Fitting a minibinder to a lysozyme inhibitor domain from Dyella

A sheet of exposed aromatic and aliphatic side chains poses an awkward chemical problem. A binder has to cover that greasy surface closely while also accommodating the backbone groups, glutamines and basic residues around its rim. Such was the site on the target here, a C-type lysozyme inhibitor domain-containing protein from Dyella, and the binder was a miniprotein of 64 residues. All the structures and binding effects described here were computed, and none was measured.

Target sequence: MRPCLRPLLRIAVFGLTALPPAAALAETQYLQPIPVDGSSARDYQCQGGKSLQVSYFNQRDGQSFAILTVGNKRLLFVDTVAASGVKYMAGRYTWWTKGERGDLYDALAGPNAAPMLSACMARATK

Starting binder sequence: MKIYIMKVDEDTPPIPYVVEVPEDEEKSLEIIEELKKKFPDHLFARYFKQGGRPKVQVFNVEER

Modelled complex:
Amino acid sequence: MRPCLRPLLRIAVFGLTALPPAAALAETQYLQPIPVDGSSARDYQCQGGKSLQVSYFNQRDGQSFAILTVGNKRLLFVDTVAASGVKYMAGRYTWWTKGERGDLYDALAGPNAAPMLSACMARATK
Amino acid sequence: MKIYIMKVDEDTPPIPYVVEVPEDEEKSLEIIEELKKKFPDHLFARYFKQGGRPKVQVFNVEER
Repeated sequence: MRPCLRPLLRIAVFGLTALPPAAALAETQYLQPIPVDGSSARDYQCQGGKSLQVSYFNQRDGQSFAILTVGNKRLLFVDTVAASGVKYMAGRYTWWTKGERGDLYDALAGPNAAPMLSACMARATK
Repeated sequence: MKIYIMKVDEDTPPIPYVVEVPEDEEKSLEIIEELKKKFPDHLFARYFKQGGRPKVQVFNVEER
């Protein structure tokens, strides 16, 4: 009598059945750097002895950006279409520039409210 | 829709980045939370249009 050695069909159970969390891996979208032509910081002097610094980041054929602090919060503003000047928006806030002047608006203050920072004039830089 | 991401650095000019995300709100929020974990020093803004009007939503509001 000989022992019959029959190889069993090996079920590859070690194929990891755990798909990675779909959200994390399906969203391995690469961050794409935006080709900014240049950046600048402008110091503004506003009514009431207030001041503001705004950092601008311009893209040749696309979106432009501004970073400024409102209260104690640094916010990323994104430009939007405006009839005149450049309107940068971040939620309820709008930084609206026309030439060397800018005004900072808060939509929650209502349509007739004065800007929260008014008549901000850019100082000469470089 | 697009998520704009910008690192605020004291020593170097920030470089803006963009990622295109699905329109699905739940998935886009998951992506934003994942990005915030990887990039805690960054500012985030979601740019989209509603009825042809541009809207900007801010996500990473941190107080110091």

The starting binder presented four strands to the target. Tyr4 and Met6 on the first and Leu43 and Ala45 on the third covered a patch formed by the target's Phe57, Phe65, Ile67, Leu76 and Val78. The second strand ran along the target loop from Leu31 to Val36, and the fourth reached the target's Met89, Ala90 and Gly91. Each step made one or more swaps in the best design so far, which I call the parent.

The first step was L43F, and the variant was expected to fall short of the parent in binding the target. Leu43, on the binder's third strand, had nestled against the target's Ile67, Arg74 and Leu76. With phenylalanine there, no reliable pose emerged, so there were no new contacts to read. A rigid ring may simply have been too bulky for the space. The starting design remained the parent.

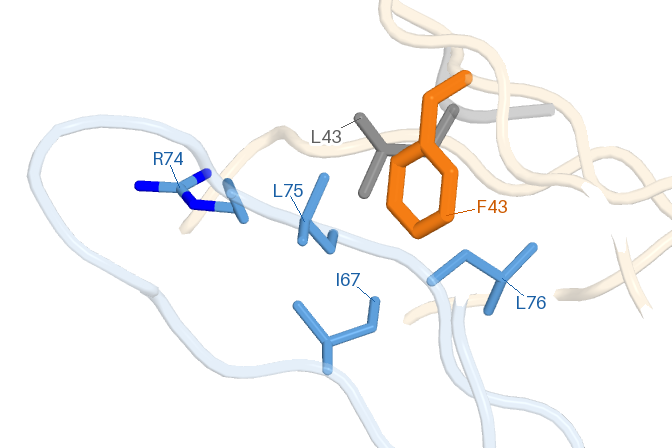
L43F, with the variant laid onto the earlier pose, showing the old side chain in gray, the new one in orange and the target's Ile67, Arg74, Leu75 and Leu76 in blue. In every panel, a dashed line is a polar contact in that particular model; the text follows the consensus of the predictions, so the two can differ.

By the model's reckoning, the next variant, L43I, was about as good a binder as the parent. Isoleucine kept the target's Leu76 and reached Leu75 but let go of Ile67 and Arg74, while the binder's Pro14 picked up Ile67. It looked like an even trade for a side chain of the same size and different branching, and the swap was not kept.

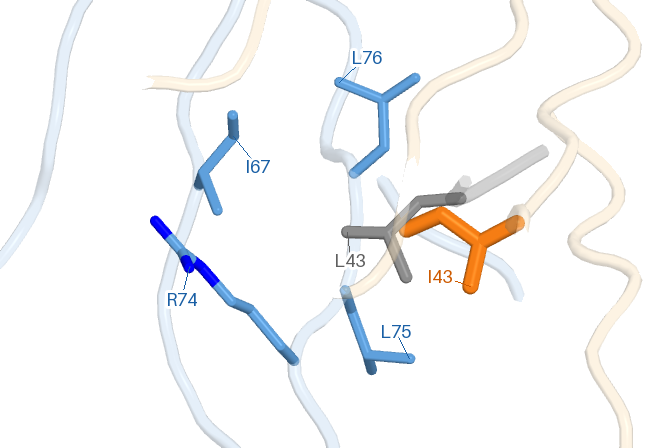
L43I beside the target's Ile67, Arg74, Leu75 and Leu76.

Checked in silico, P16L looked like an upgrade. This position on the binder's second strand kept its backbone hydrogen bond to the target's Ile34 and its contacts with Val36 and Phe65, and the leucine now reached Gln59, with less hold on the Ile34 side chain. Elsewhere, the binder's Val8 gained the target's Phe57 and Pro14 gained Val36. Tyr4 lost Ile34 and its hydrogen bond to Gln63, and the backbone bond between the binder's Val18 and the target's Gln32 went too. A longer hydrophobic side chain, on a backbone better suited to a strand, probably outweighed those losses. This variant became the parent.

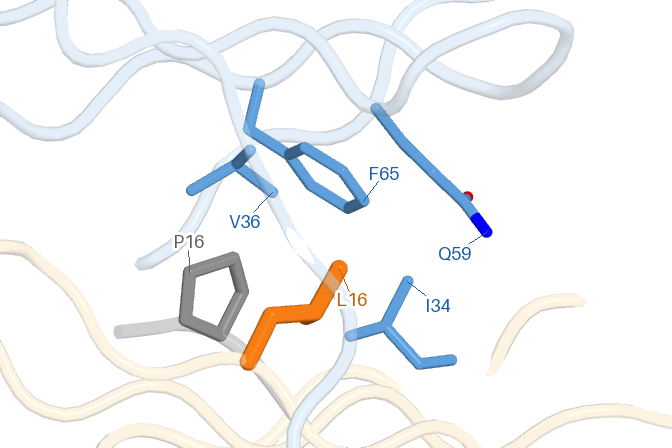
P16L among the target's Ile34, Val36, Gln59 and Phe65.

With L43I placed in this new parent, predicted affinity was lower. Isoleucine touched the target's Arg74, Leu75 and Leu76, but again missed Ile67. The binder's Val8 shifted from Phe57 to Arg74, and Val19 met the target's Tyr30. The same swap had been neutral earlier, so its cost seemed to depend on the neighbors; this time no other residue newly took up Ile67. Leucine stayed.

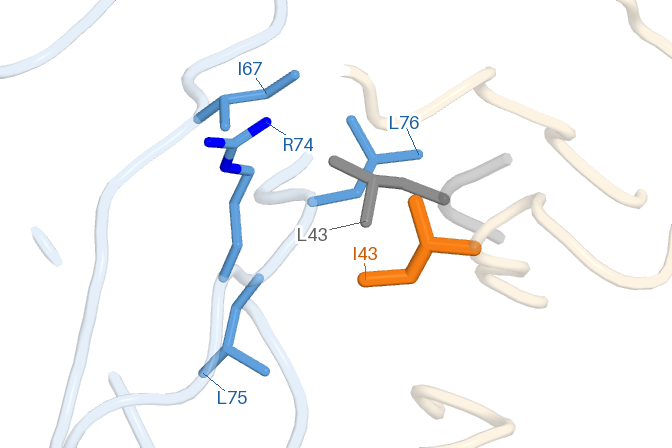
L43I in the Leu16 background, with the target's Ile67, Arg74, Leu75 and Leu76.

For the binder carrying L43K, computed association with the target was strongly disfavored relative to the parent. The leucine's contacts with the target's Ile67, Arg74 and Leu76 gave way to a complex that could not be placed with confidence. Lysine would have brought a positive charge into greasy surroundings next to an arginine, a likely reason for the penalty. It was discarded.

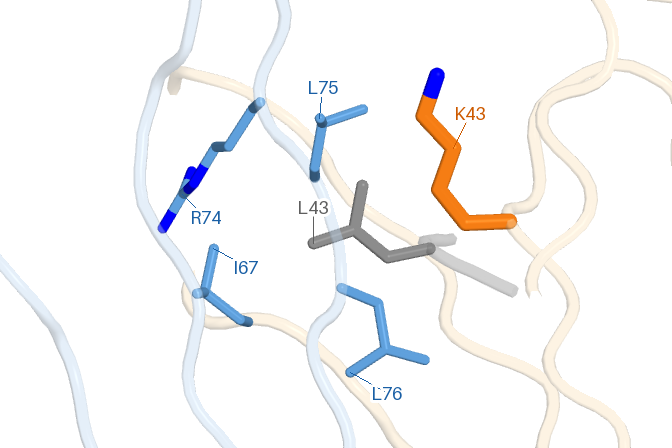
L43K near the target's Ile67, Arg74, Leu75 and Leu76.

Given L35I, the variant was expected to roughly equal the parent. Leu35, in the binder's helix, only grazed the target's Leu31, and isoleucine made no lasting contact. There was apparently little to lose here, and the parent was unchanged.

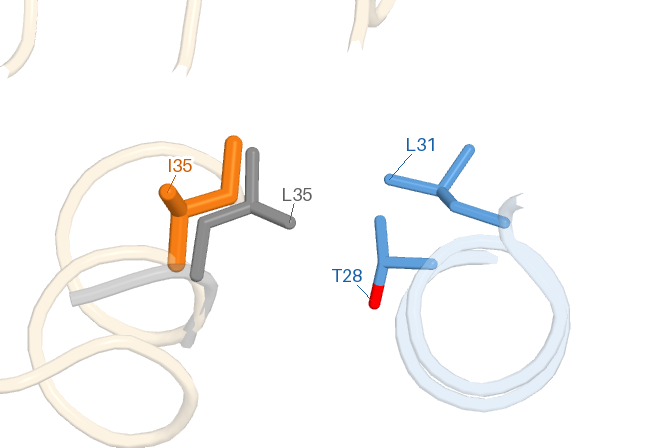
L35I with the target's Thr28 and Leu31.

The model reckoned P14I/V56T a weaker binder than the parent. In the loop, isoleucine kept the proline's contact with the target's Phe57 but lost Val36, and the binder's Val8 moved from Phe57 to Arg74. On the fourth strand, Val56 had rested against the target's Val78, Met89 and Ala90 and made a backbone hydrogen bond to Gly91; threonine held none of these steadily. Putting a hydroxyl in place of a methyl on that nonpolar surface was a plausible cause, but the swaps came together and neither could be blamed alone. Both were dropped.

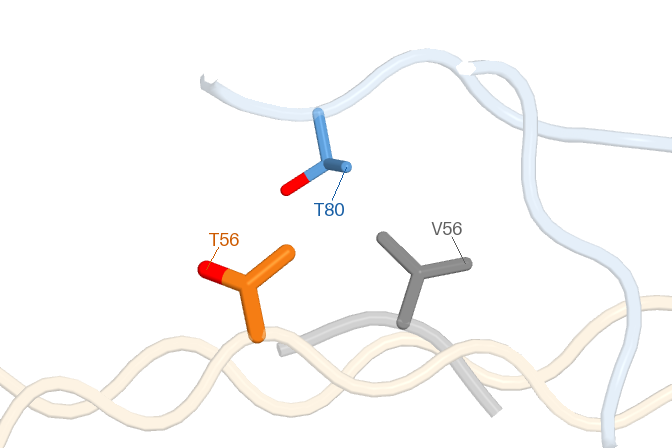
V56T, with the old binder laid onto the new pose and the target's Thr80 drawn.

Y4V looked like a downgrade in silico. Tyr4, on the binder's first strand, had spanned the target's Gln63, Phe65 and Val78, whereas valine touched Phe65 and Leu76. The short side chain presumably could not replace a broad ring that covered hydrophobic surface and reached the polar rim. Tyrosine was retained.

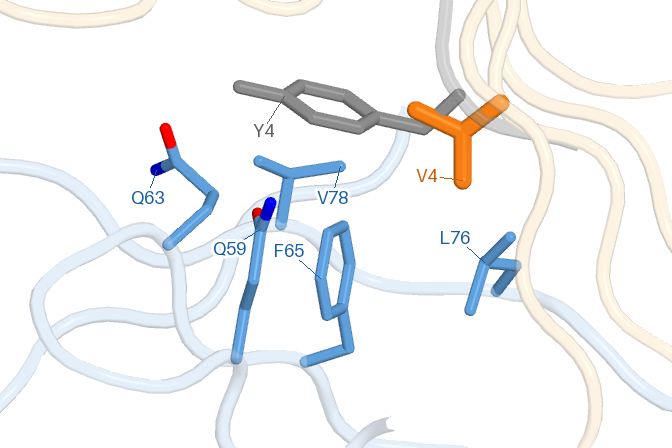
Y4V facing the target's Gln59, Gln63, Phe65, Leu76 and Val78.

Once Y17A was in the sequence, modelled affinity fell. The tyrosine on the binder's second strand had lain along the target's Leu31, Gln32 and Pro33, and alanine reached only Leu31. Aromatic rings sit well against proline and flat stretches of backbone, and a new contact between the binder's Val19 and the target's Tyr30 evidently did not make up for losing that. The parent stood.

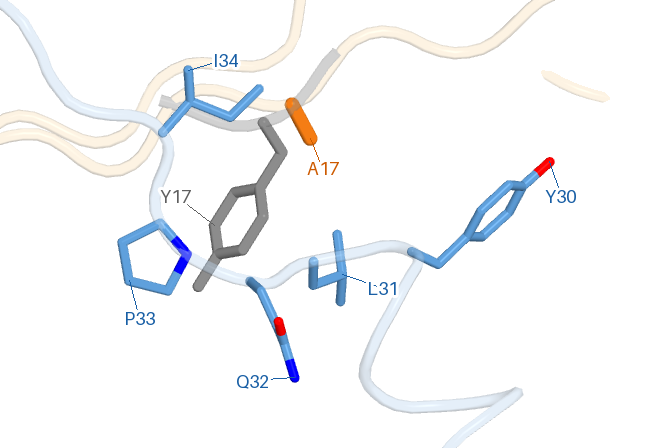
Y17A along the target's loop from Tyr30 to Ile34.

For F44Y/E63P, predicted association was on par with the parent. Position 44, on the binder's third strand, just brushed the target's Leu76 with either ring. Glu63, in the binder's tail, had formed a salt bridge with the target's Lys73 in the starting design, but had no steady contact in this parent, and neither did proline. The interface scarcely changed, and the pair was not carried forward.

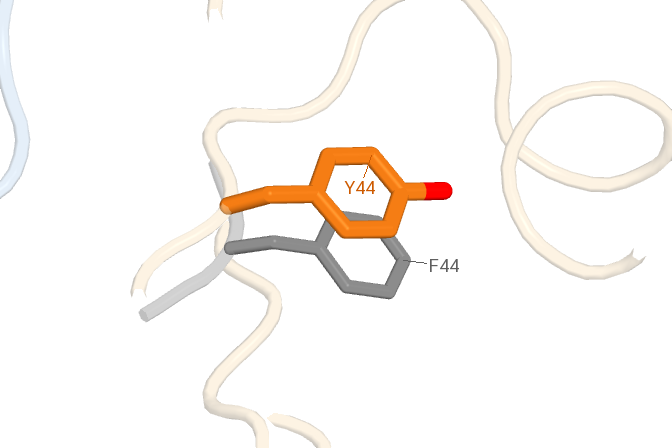
F44Y, with no target residue close enough to be drawn.

With N60P, the variant was expected to surpass the parent. Asn60, just past the binder's fourth strand, had only skimmed the target's Lys73, Arg74 and Leu75, while proline settled against Lys73 and Leu75. The tail beyond it also engaged: the binder's Val61 made a backbone hydrogen bond to the target's Arg74, and Glu63 lay against the target's Asn72 and made another there. Proline restricts the backbone, so it may have held the tail in a shape that paired with the target's edge. This became the parent.

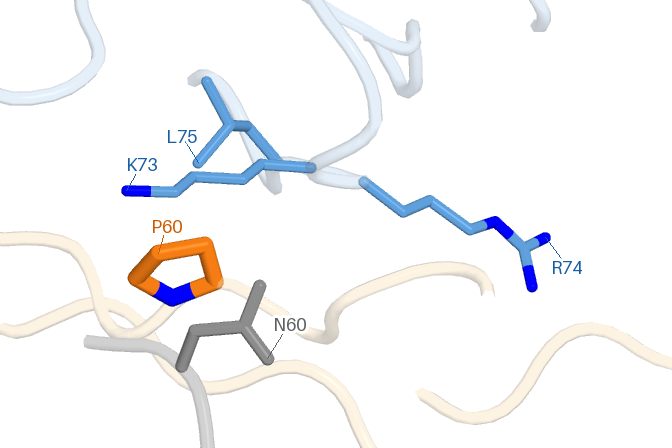
N60P against the target's Lys73, Arg74 and Leu75.

By the model's reckoning, V8A/F39Y was a stronger binder than the parent. Val8, in the loop after the binder's first strand, had touched the target's Phe57 and Ile67. Alanine gave up Ile67, kept Phe57 and gained a hydrogen bond from its backbone to Arg74, perhaps because the smaller side chain let the loop approach differently. Position 39 met the target's Leu31 with either ring, and the binder's Leu16 lost a side-chain contact with Ile34. This step alone could not divide the credit, and both swaps went forward.

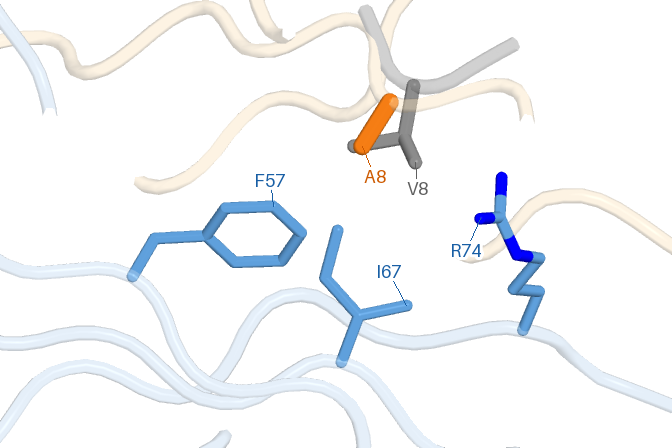
V8A with the target's Phe57, Ile67 and Arg74.

The reversal Y39F looked like a wash in silico. Phenylalanine leaned on the target's Leu31 just as tyrosine had, so the hydroxyl seemed to matter little. Since this variant still carried Ala8, it pointed to V8A as the source of the preceding gain. The parent kept Tyr39.

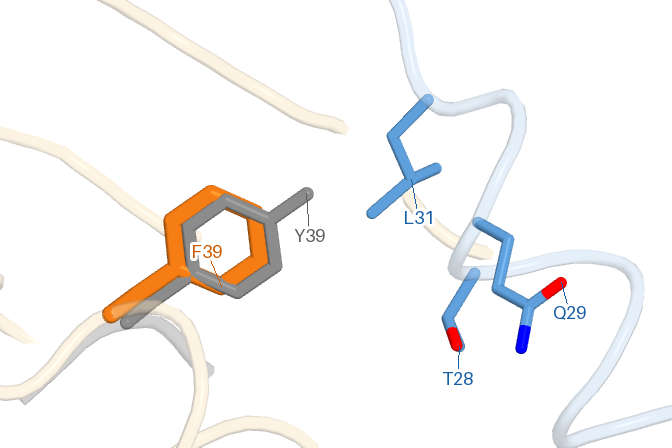
Y39F near the target's Thr28, Gln29 and Leu31.

With L35K/V56E in the sequence, predicted affinity was far lower. Lys35 grazed the target's Leu31, where the leucine in this parent had no steady contact. Glu56 lost everything valine had held, including the backbone bond to the target's Gly91. The binder's Val58 and Pro60 came away from Leu75, and Pro60 from Lys73 too, although Tyr47 found the target's Gln63. A carboxylate on a nonpolar patch probably lifted the fourth strand, echoing the threonine variant, but position 56 was never changed alone. Neither swap was kept.

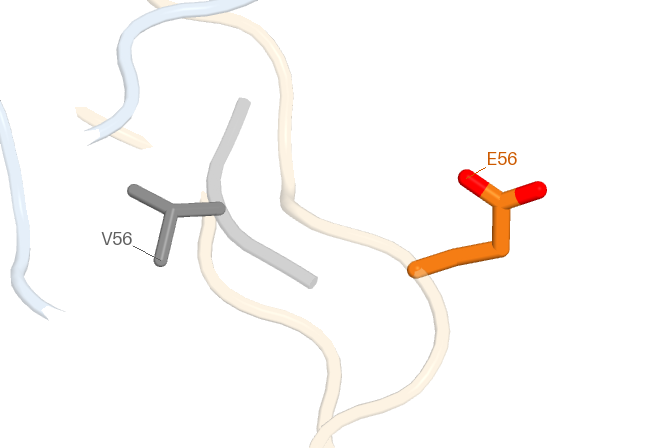
V56E, with the old binder laid onto the new pose and no target residue close enough to be drawn.

For the binder carrying A45S, computed association was disfavored relative to the parent. Serine, on the third strand, kept alanine's contact with the target's Leu76 and added a hydrogen bond to its backbone. However, the binder's Met6 lost the target's Phe65, Ala8 lost Phe57, and Leu16 exchanged Gln59 for Ile34. The new bond apparently did not pay for a sheltered hydroxyl and looser packing over the target's aromatic rings. Alanine stayed.

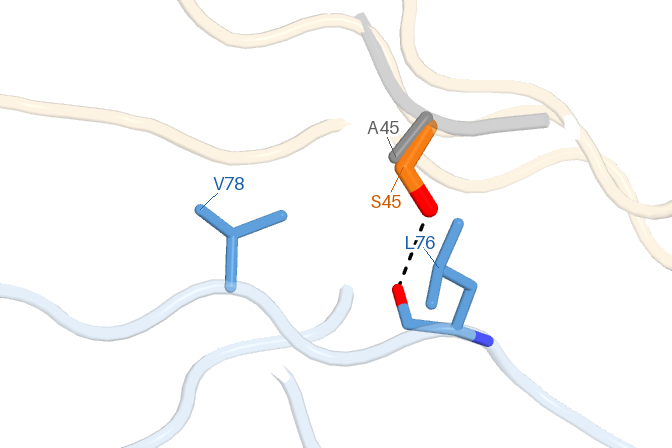
A45S beside the target's Leu76 and Val78.

Given F59W, the variant was expected to bind better than the parent. Neither ring at this position on the binder's fourth strand had a steady contact with the target, and the only other change was that the binder's Val58 lost the target's Leu75. The contacts did not explain the gain, though an effect on the binder's own fold was possible. The tryptophan variant became the parent.

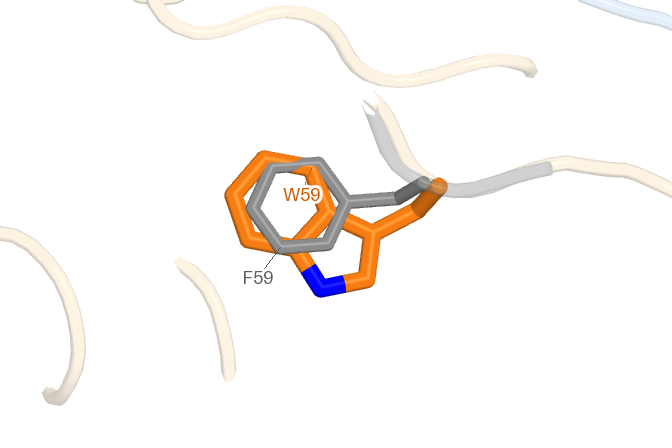
F59W, with no target residue near enough to be drawn.

The model reckoned K7R/Y17M a far weaker binder than the parent. Position 7, on the binder's first strand, stayed clear of the target as lysine or arginine. Met17 kept the target's Leu31 but lost Gln32 and Pro33, just as alanine had. That suggested that a flexible chain was a poor substitute for the ring, although the arginine may have contributed to the size of the drop. Both swaps were discarded.

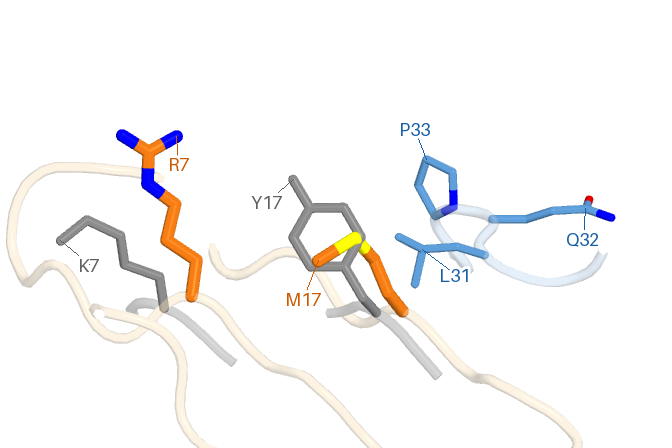
K7R/Y17M with the target's Leu31, Gln32 and Pro33.

The best design overall therefore carried V8A/P16L/F39Y/F59W/N60P. It was predicted to bind far better than the start, with a confidently modelled interface. In that model the tail was well engaged, with the binder's Glu62 forming a salt bridge to the target's Lys73, and Glu63 forming one to Arg74 along with hydrogen bonds to Thr69 and Asn72.

Final binder sequence: MKIYIMKADEDTPPILYVVEVPEDEEKSLEIIEELKKKYPDHLFARYFKQGGRPKVQVWPVEER

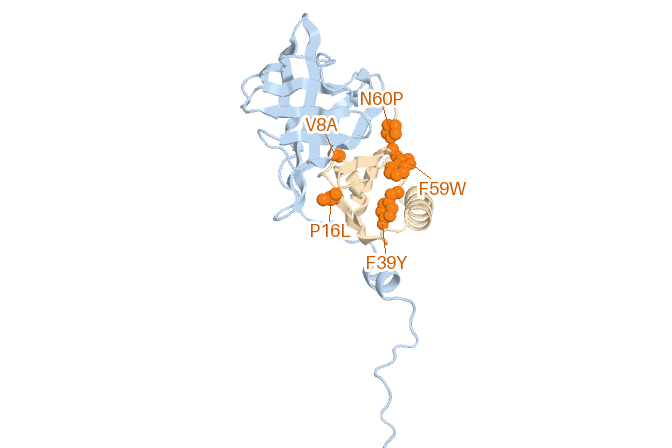
The whole final complex, with the target in pale blue, the binder in pale orange and the side chains that differ from the start as orange spheres.

What the predictions favored for this target was a closely fitted nonpolar center with hydrogen bonds along its edges. Over the target's Phe57, Phe65, Ile67, Leu76 and Val78, that meant a broad ring at binder position 4, leucine at 16 and 43 and a small nonpolar alanine at 45, alongside the untested Met6. At the edges they favored tyrosine at 17 against the target's Leu31 to Pro33, alanine at 8 near Arg74, and proline at 60 leading the tail along Asn72 to Leu75. Valine at 56 appeared to anchor the fourth strand, on the evidence of paired swaps. Either ring served at 39, and tryptophan was preferred at 59 for reasons that remained unclear. The things to avoid were charge, extra bulk or altered branching at 43, a hydroxyl at 45, loss of the rings at 4 and 17, and probably any polar side chain at 56.